The target was ribosomal RNA small subunit methyltransferase D from Caldisalinibacter kiritimatiensis.

Target sequence: MGIEFLSRGAKQCYFVDSSQVSINTIKENLIKTKLNEQATVIKNNVLNVINKLQLNNVEFDYIFMDPPYKKRLEVDTLEKIYESNILRENGTIIVEHDTKTELDEKILGLELVDYRKYGRTSISFYRIGDV

Starting minibinder: GPPPRSGYSPLALIFLELAERTDSPEVRALFLAAAAAFRSRRSAEDSDNPVIGIDRRSFRDFRRAIDDFLERQ

Predicted complex (target, then binder):
Amino acid sequence: MGIEFLSRGAKQCYFVDSSQVSINTIKENLIKTKLNEQATVIKNNVLNVINKLQLNNVEFDYIFMDPPYKKRLEVDTLEKIYESNILRENGTIIVEHDTKTELDEKILGLELVDYRKYGRTSISFYRIGDV
Amino acid sequence: GPPPRSGYSPLALIFLELAERTDSPEVRALFLAAAAAFRSRRSAEDSDNPVIGIDRRSFRDFRRAIDDFLERQ
């Protein structure tokens, strides 16, 4: 029921991107599939969006991210996510990054739980570590 | 057919594969939207940093599809 999803204060999926081309494509796909009422699409810098999500007590089970290469935004964004409490205790952050970028096994309270190499690009998985 | 490899990140390719494998039209549509969000490598512009956050409680089939895919890798 659509009302139940709205009453939770967070929709099923949030899409954040600063690129207008990307935002337009996402919105077109959501409208074509009639999912535009179940997803929130935000054109903004991701760090600004995280601040707003924190203020509204929005939390996620999965956060997928693909920050720009060679700008150390991977660590900055991971730290921001942790500090803002937008990841649920049992949630997972999945970050795509350059294989040559060595992400630490621990970033604040986040711990690397899986790593998969796909050639020049890798995917790292982080969870809140209290065990 | 094999997915086009130029212009797609590994996350985009993962979501495209997940879209092909699900029987749920709603979950397929969400995976395709996610793939579009990650479809190209980042530009030189500093502000192009896509992020997708998902509340698993609202998409039971989505979580199962993700977990099954990750388990097989």

All structures and binding effects described here come from computation, and none was measured.

## Candidate 1

N49E was predicted to be deleterious, leaving the starting design as the baseline. The binder's loop residue Asn49 had packed against target Val46 and Pro67, whereas the variant could not be placed reliably. A negative charge may suit these nonpolar neighbours poorly.

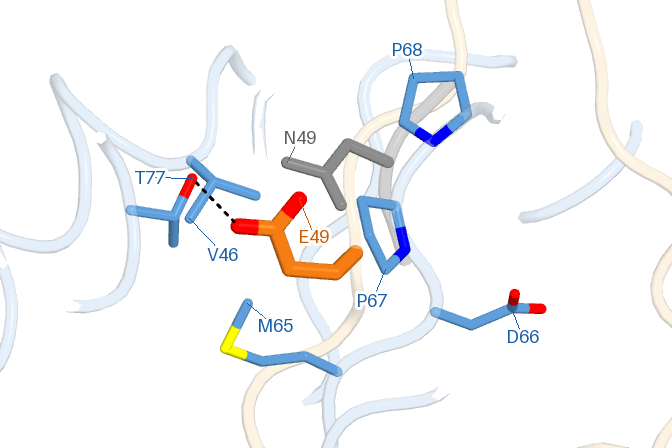
N49E near target Val46 and Pro67, with the old side chain gray, the new one orange and target residues blue. In every panel, a dashed line is a polar contact in that particular model; the text counts only contacts that most of the models share.

## Candidate 2

With A29I, in helix 2, computed binding went down. Ala29 had rested against target Thr33 and Leu35. No dependable binding geometry emerged with isoleucine, whose branched side chain may have been too bulky there.

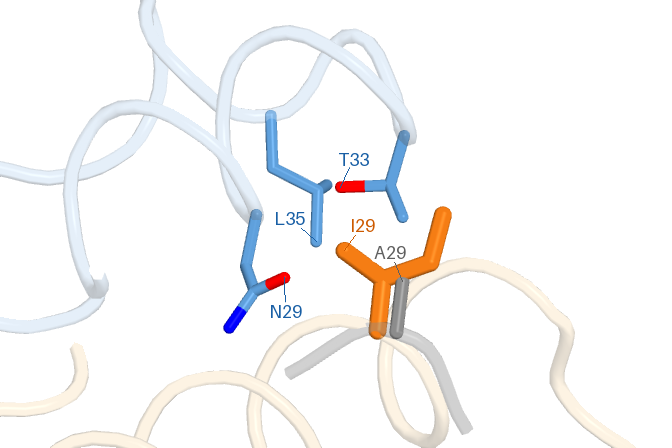
A29I, overlaid on the earlier pose, with target Thr33 and Leu35.

## Candidate 3

The predicted effect of A34I, N49E and I52V was negative, and the complex became uncertain. Ala34 in helix 2 had grazed target Phe15, against which the binder's strand residue Ile52 packed. N49E, already unfavourable alone, could have sufficed to explain the result.

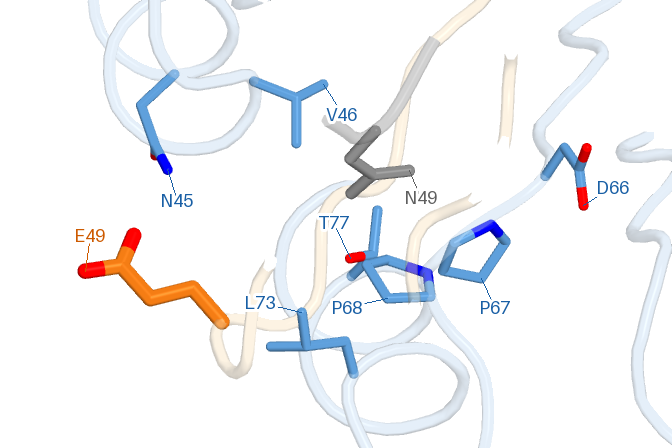
N49E, overlaid on the earlier pose, with target Val46 and Pro67.

## Candidate 4

P50F, I52V and F69Y were together predicted to be neutral and were not kept. Loop residue Phe50 packed against target Val16, giving up proline's backbone hydrogen bond to target Asp66. Val52 lost the backbone pairing with target Phe64, and Tyr69 in helix 3 only brushed target Tyr118. The new packing may have offset these losses.

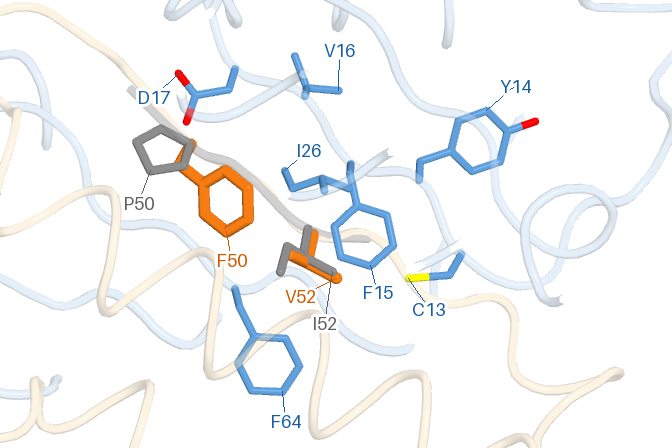
P50F and I52V with target Phe15, Val16 and Phe64.

## Candidate 5

A44P left computed binding essentially unchanged and was not adopted. Neither residue at this loop position held a steady target contact, although binder Asp48 lost its hydrogen bond to target Ser18.

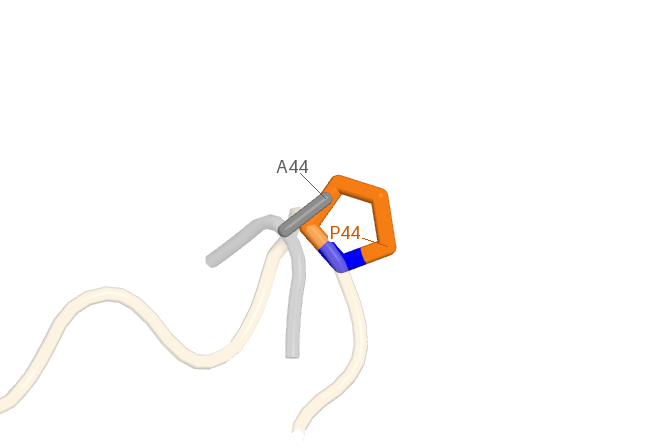
A44P, with no target residue close enough to be drawn.

## Candidate 6

R63L, in helix 3, had a negative predicted effect. Arg63 had only skimmed target Tyr62, and the leucine variant had no trustworthy placement. So faint a contact did not explain the decline.

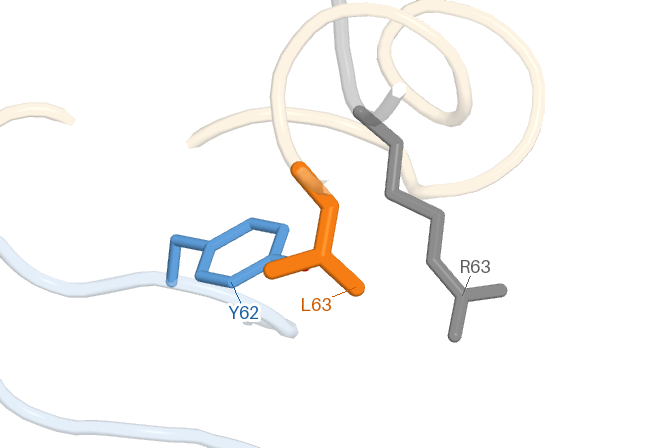
R63L, overlaid on the earlier pose, with target Tyr62.

## Candidate 7

Computed binding fell with V51R. Val51, in the binder's strand, had paired its backbone with target Val16 and packed against target Val46. The variant's position was unresolved, perhaps because a long, charged side chain fitted this nonpolar site badly.

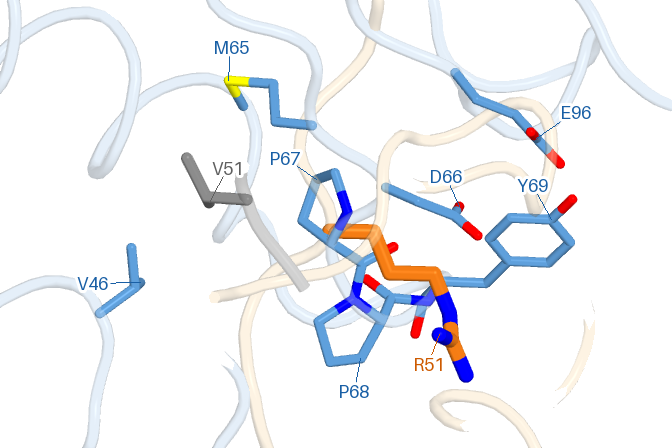
V51R, overlaid on the earlier pose, with target Val46 and Met65.

## Candidate 8

A34K, R39Y and R41Y, all in helix 2, were predicted to be deleterious. Ala34 had lightly touched target Phe15, and neither arginine had a persistent target contact. Without a reliable model of the complex, the cause remained unclear.

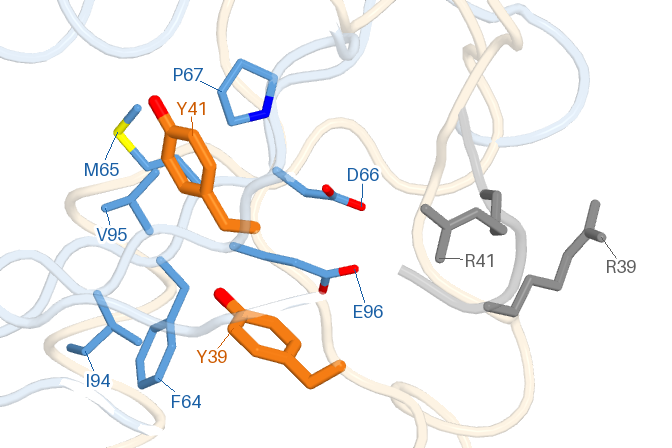
R39Y and R41Y, overlaid on the earlier pose, with target Phe64, Met65 and Asp66.

## Candidate 9

For P10E, L11F and S47L, the predicted effect was negative. In helix 1, Pro10 had nestled against target Glu96, Tyr118, Thr121 and Ile123, while the Leu11 backbone hydrogen-bonded to target Glu96. Loop residue Ser47 had been peripheral. The variant was not convincingly placed, and repulsion between binder Glu10 and target Glu96 was one possible reason.

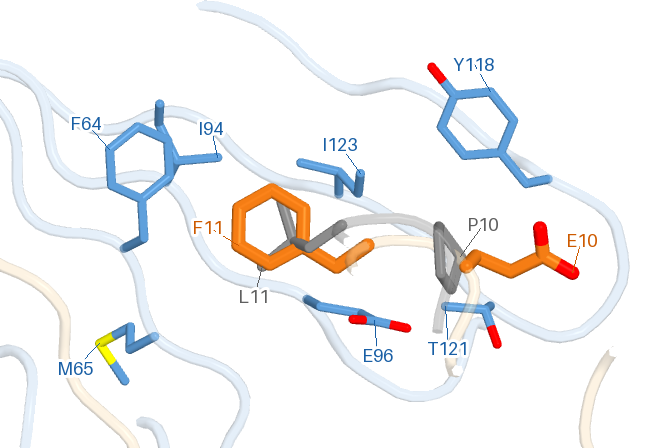
P10E and L11F with target Glu96, Tyr118 and Ile123.

## Candidate 10

With E26Q, I52V and F69I, computed binding went up sharply, and this candidate became the baseline. Gln26 in helix 2 kept glutamate's contact with target Leu35 and added target Phe5. Val52 preserved the strand's contacts with target Phe15 and Phe64, while position 69 remained without a steady partner. Binder Arg21 and Thr22 gained hydrogen bonds to the backbone of target Ile3. Closer engagement of the target's N-terminal loop may have driven the gain, but no edit was isolated.

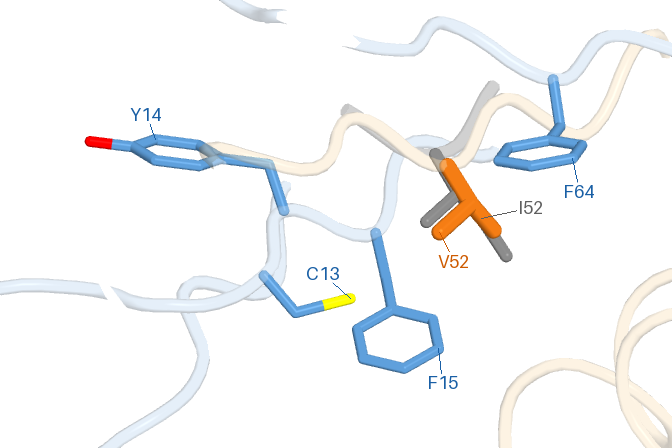
I52V with target Phe15 and Phe64.

## Candidate 11

N49E, D67E and I69Y were predicted to be strongly deleterious, and the binding mode became uncertain. In the new baseline, Asn49 also hydrogen-bonded to target Thr77, whereas Asp67 and Ile69 in helix 3 contributed little contact. Glutamate cannot donate hydrogen bonds as asparagine's amide does, which again made N49E a plausible cause.

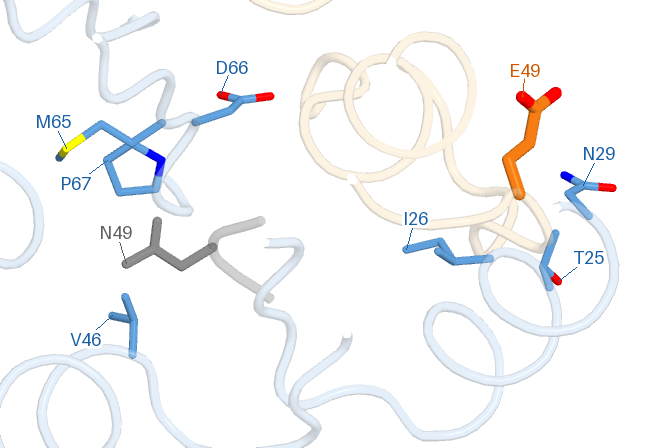
N49E, overlaid on the earlier pose, with target Val46 and Pro67.

## Candidate 12

The predicted effect of S47R was neutral, so the baseline stood. This loop position exchanged a hydrogen bond to target Asp17 for a glancing contact with target Pro68, suggesting that the bond mattered little.

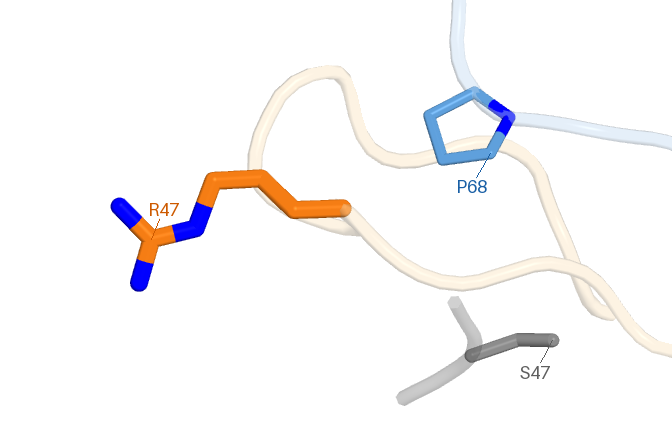
S47R with target Pro68, the old binder overlaid on the new pose.

## Candidate 13

R56A was predicted to be beneficial and joined the baseline. In the loop after the strand, Ala56 retained arginine's backbone hydrogen bond and packing with target Asp61, and also reached target Tyr62. Binder Arg63 gained a salt bridge to target Asp61, which may have helped, although binder Ser47 lost its bond to target Asp17. The long side chain at position 56 thus appeared dispensable.

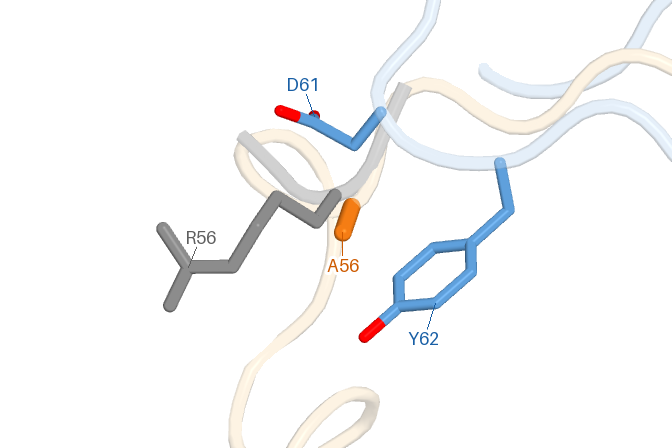
R56A with target Asp61 and Tyr62.

## Candidate 14

Computed binding dropped steeply with A44Q, I54V and I66V. Val54 kept the strand's backbone bonds but lost isoleucine's packing against target Cys13 and Phe64. Val66 in helix 3 also lost target Phe64, while loop residue Gln44 found no steady partner. The shorter valines probably underfilled this hydrophobic patch, and the binder's hydrogen bonds to target Ile3 disappeared as well.

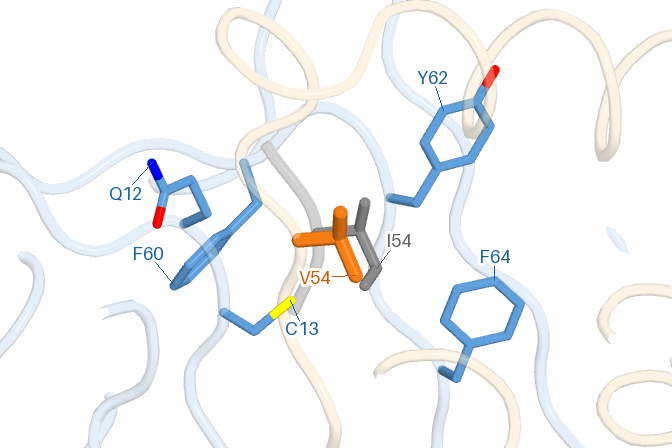
I54V with target Cys13, Tyr62 and Phe64.

## Candidate 15

A33S, F38R and P50K had a strongly negative predicted effect. In helix 2, Ser33 shifted from target Phe15 to target Asn29, and Arg38 traded packing against target Phe64, Met65 and Asp66 for a salt bridge with the aspartate. Loop residue Lys50 added another with target Asp17. These charge pairs apparently could not replace the lost nonpolar packing.

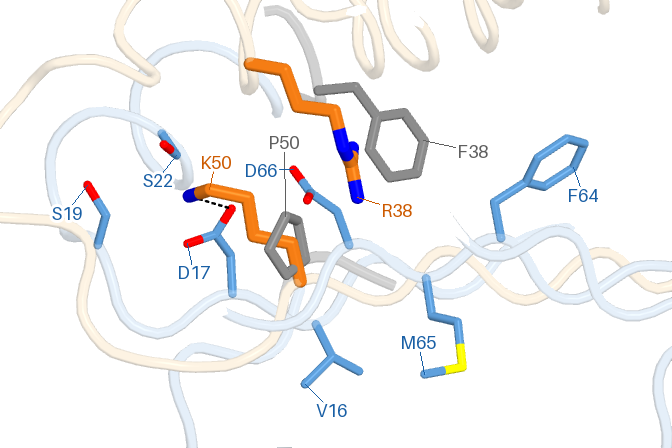
P50K and F38R with target Asp17, Phe64 and Asp66.

## Candidate 16

F15W, Q26L and A34T were predicted to be highly deleterious. Binder Trp15 in helix 1 still met target Phe64, and Thr34 in helix 2 still met target Phe15. Leu26 kept target Leu35 but exchanged target Phe5 for target Gln38, while binder Arg21 lost its bond to target Ile3. A looser hold on the target's N-terminal loop may have contributed.

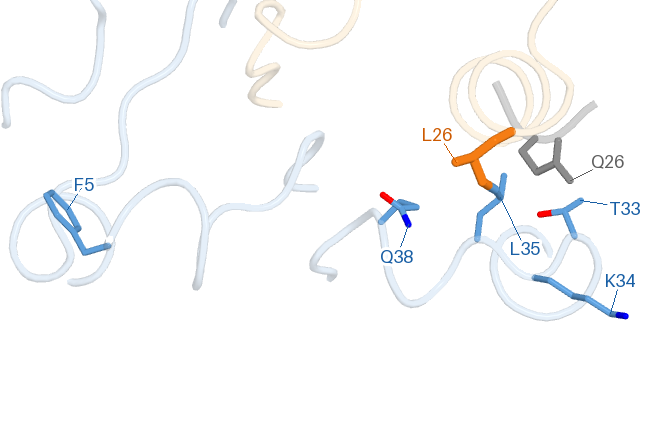
Q26L with target Phe5, Leu35 and Gln38.

## Candidate 17

With A33G, A56R and F59L, computed binding went down substantially. Gly33 only skimmed target Phe15, where alanine had packed, and glycine also tends to destabilise helices. Loop residue Leu59 kept target Ile3 and Phe5 but lost target Gln12. Arg56 matched alanine's contacts yet reversed a favourable edit, so each change could have played a part.

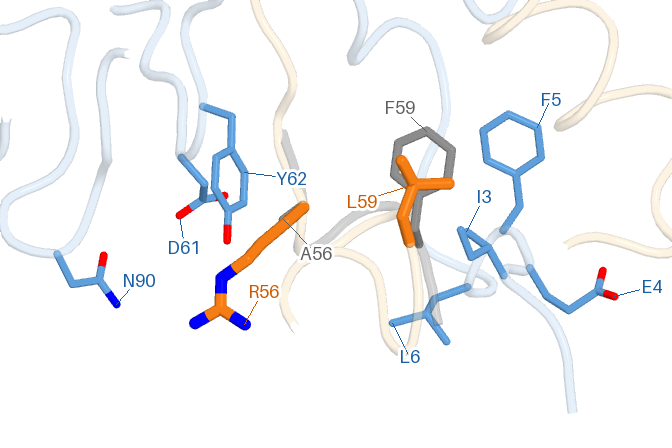
F59L and A56R with target Ile3, Phe5, Asp61 and Tyr62.

## Overall design and target preferences

Candidate 13 was the best design, carrying E26Q, I52V, R56A and F69I. Its predicted binding was far better than that of the starting design, and its interface was modelled with confidence.

Final sequence: GPPPRSGYSPLALIFLELAERTDSPQVRALFLAAAAAFRSRRSAEDSDNPVVGIDARSFRDFRRAIDDILERQ

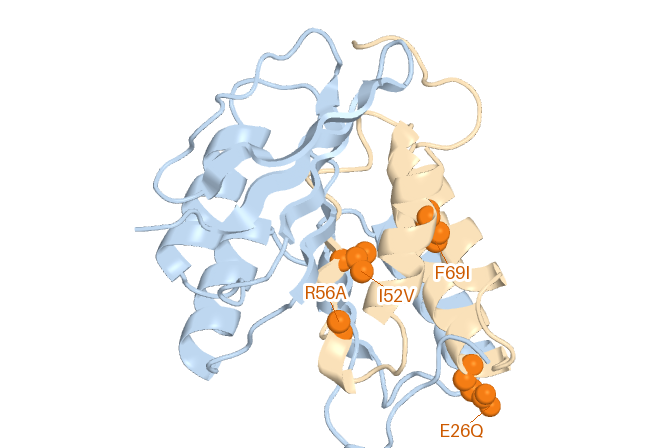
The final complex, with the target pale blue, the binder pale orange and side chains differing from the start as orange spheres.

The predictions favoured a binder strand at positions 51–54, paired through its backbone with target Tyr14, Val16, Asp61, Tyr62 and Phe64. Hydrophobic side chains surrounded it: binder Leu11, Phe15, Phe38, Ile54 and Ile66 covered target Phe64, while binder Leu30, Ala33, Ala34 and Val52 covered target Phe15. Binder Pro10 sat against target Glu96 and Tyr118, and binder Arg21, Thr22, Gln26 and Phe59 held the target's N-terminal loop.

Single edits gave the clearest guidance, favouring small alanines at binder positions 29 and 56, neutral asparagine at 49, nonpolar valine at 51 and arginine at 63. Positions 44 and 47 tolerated the substitutions tried alone. The predictions argued against a negative charge at 49, a positive charge at 51 and extra bulk at 29. Less directly, the combined edits argued against shortening the isoleucines at 54 and 66 or trading aromatic packing at 38 for a salt bridge.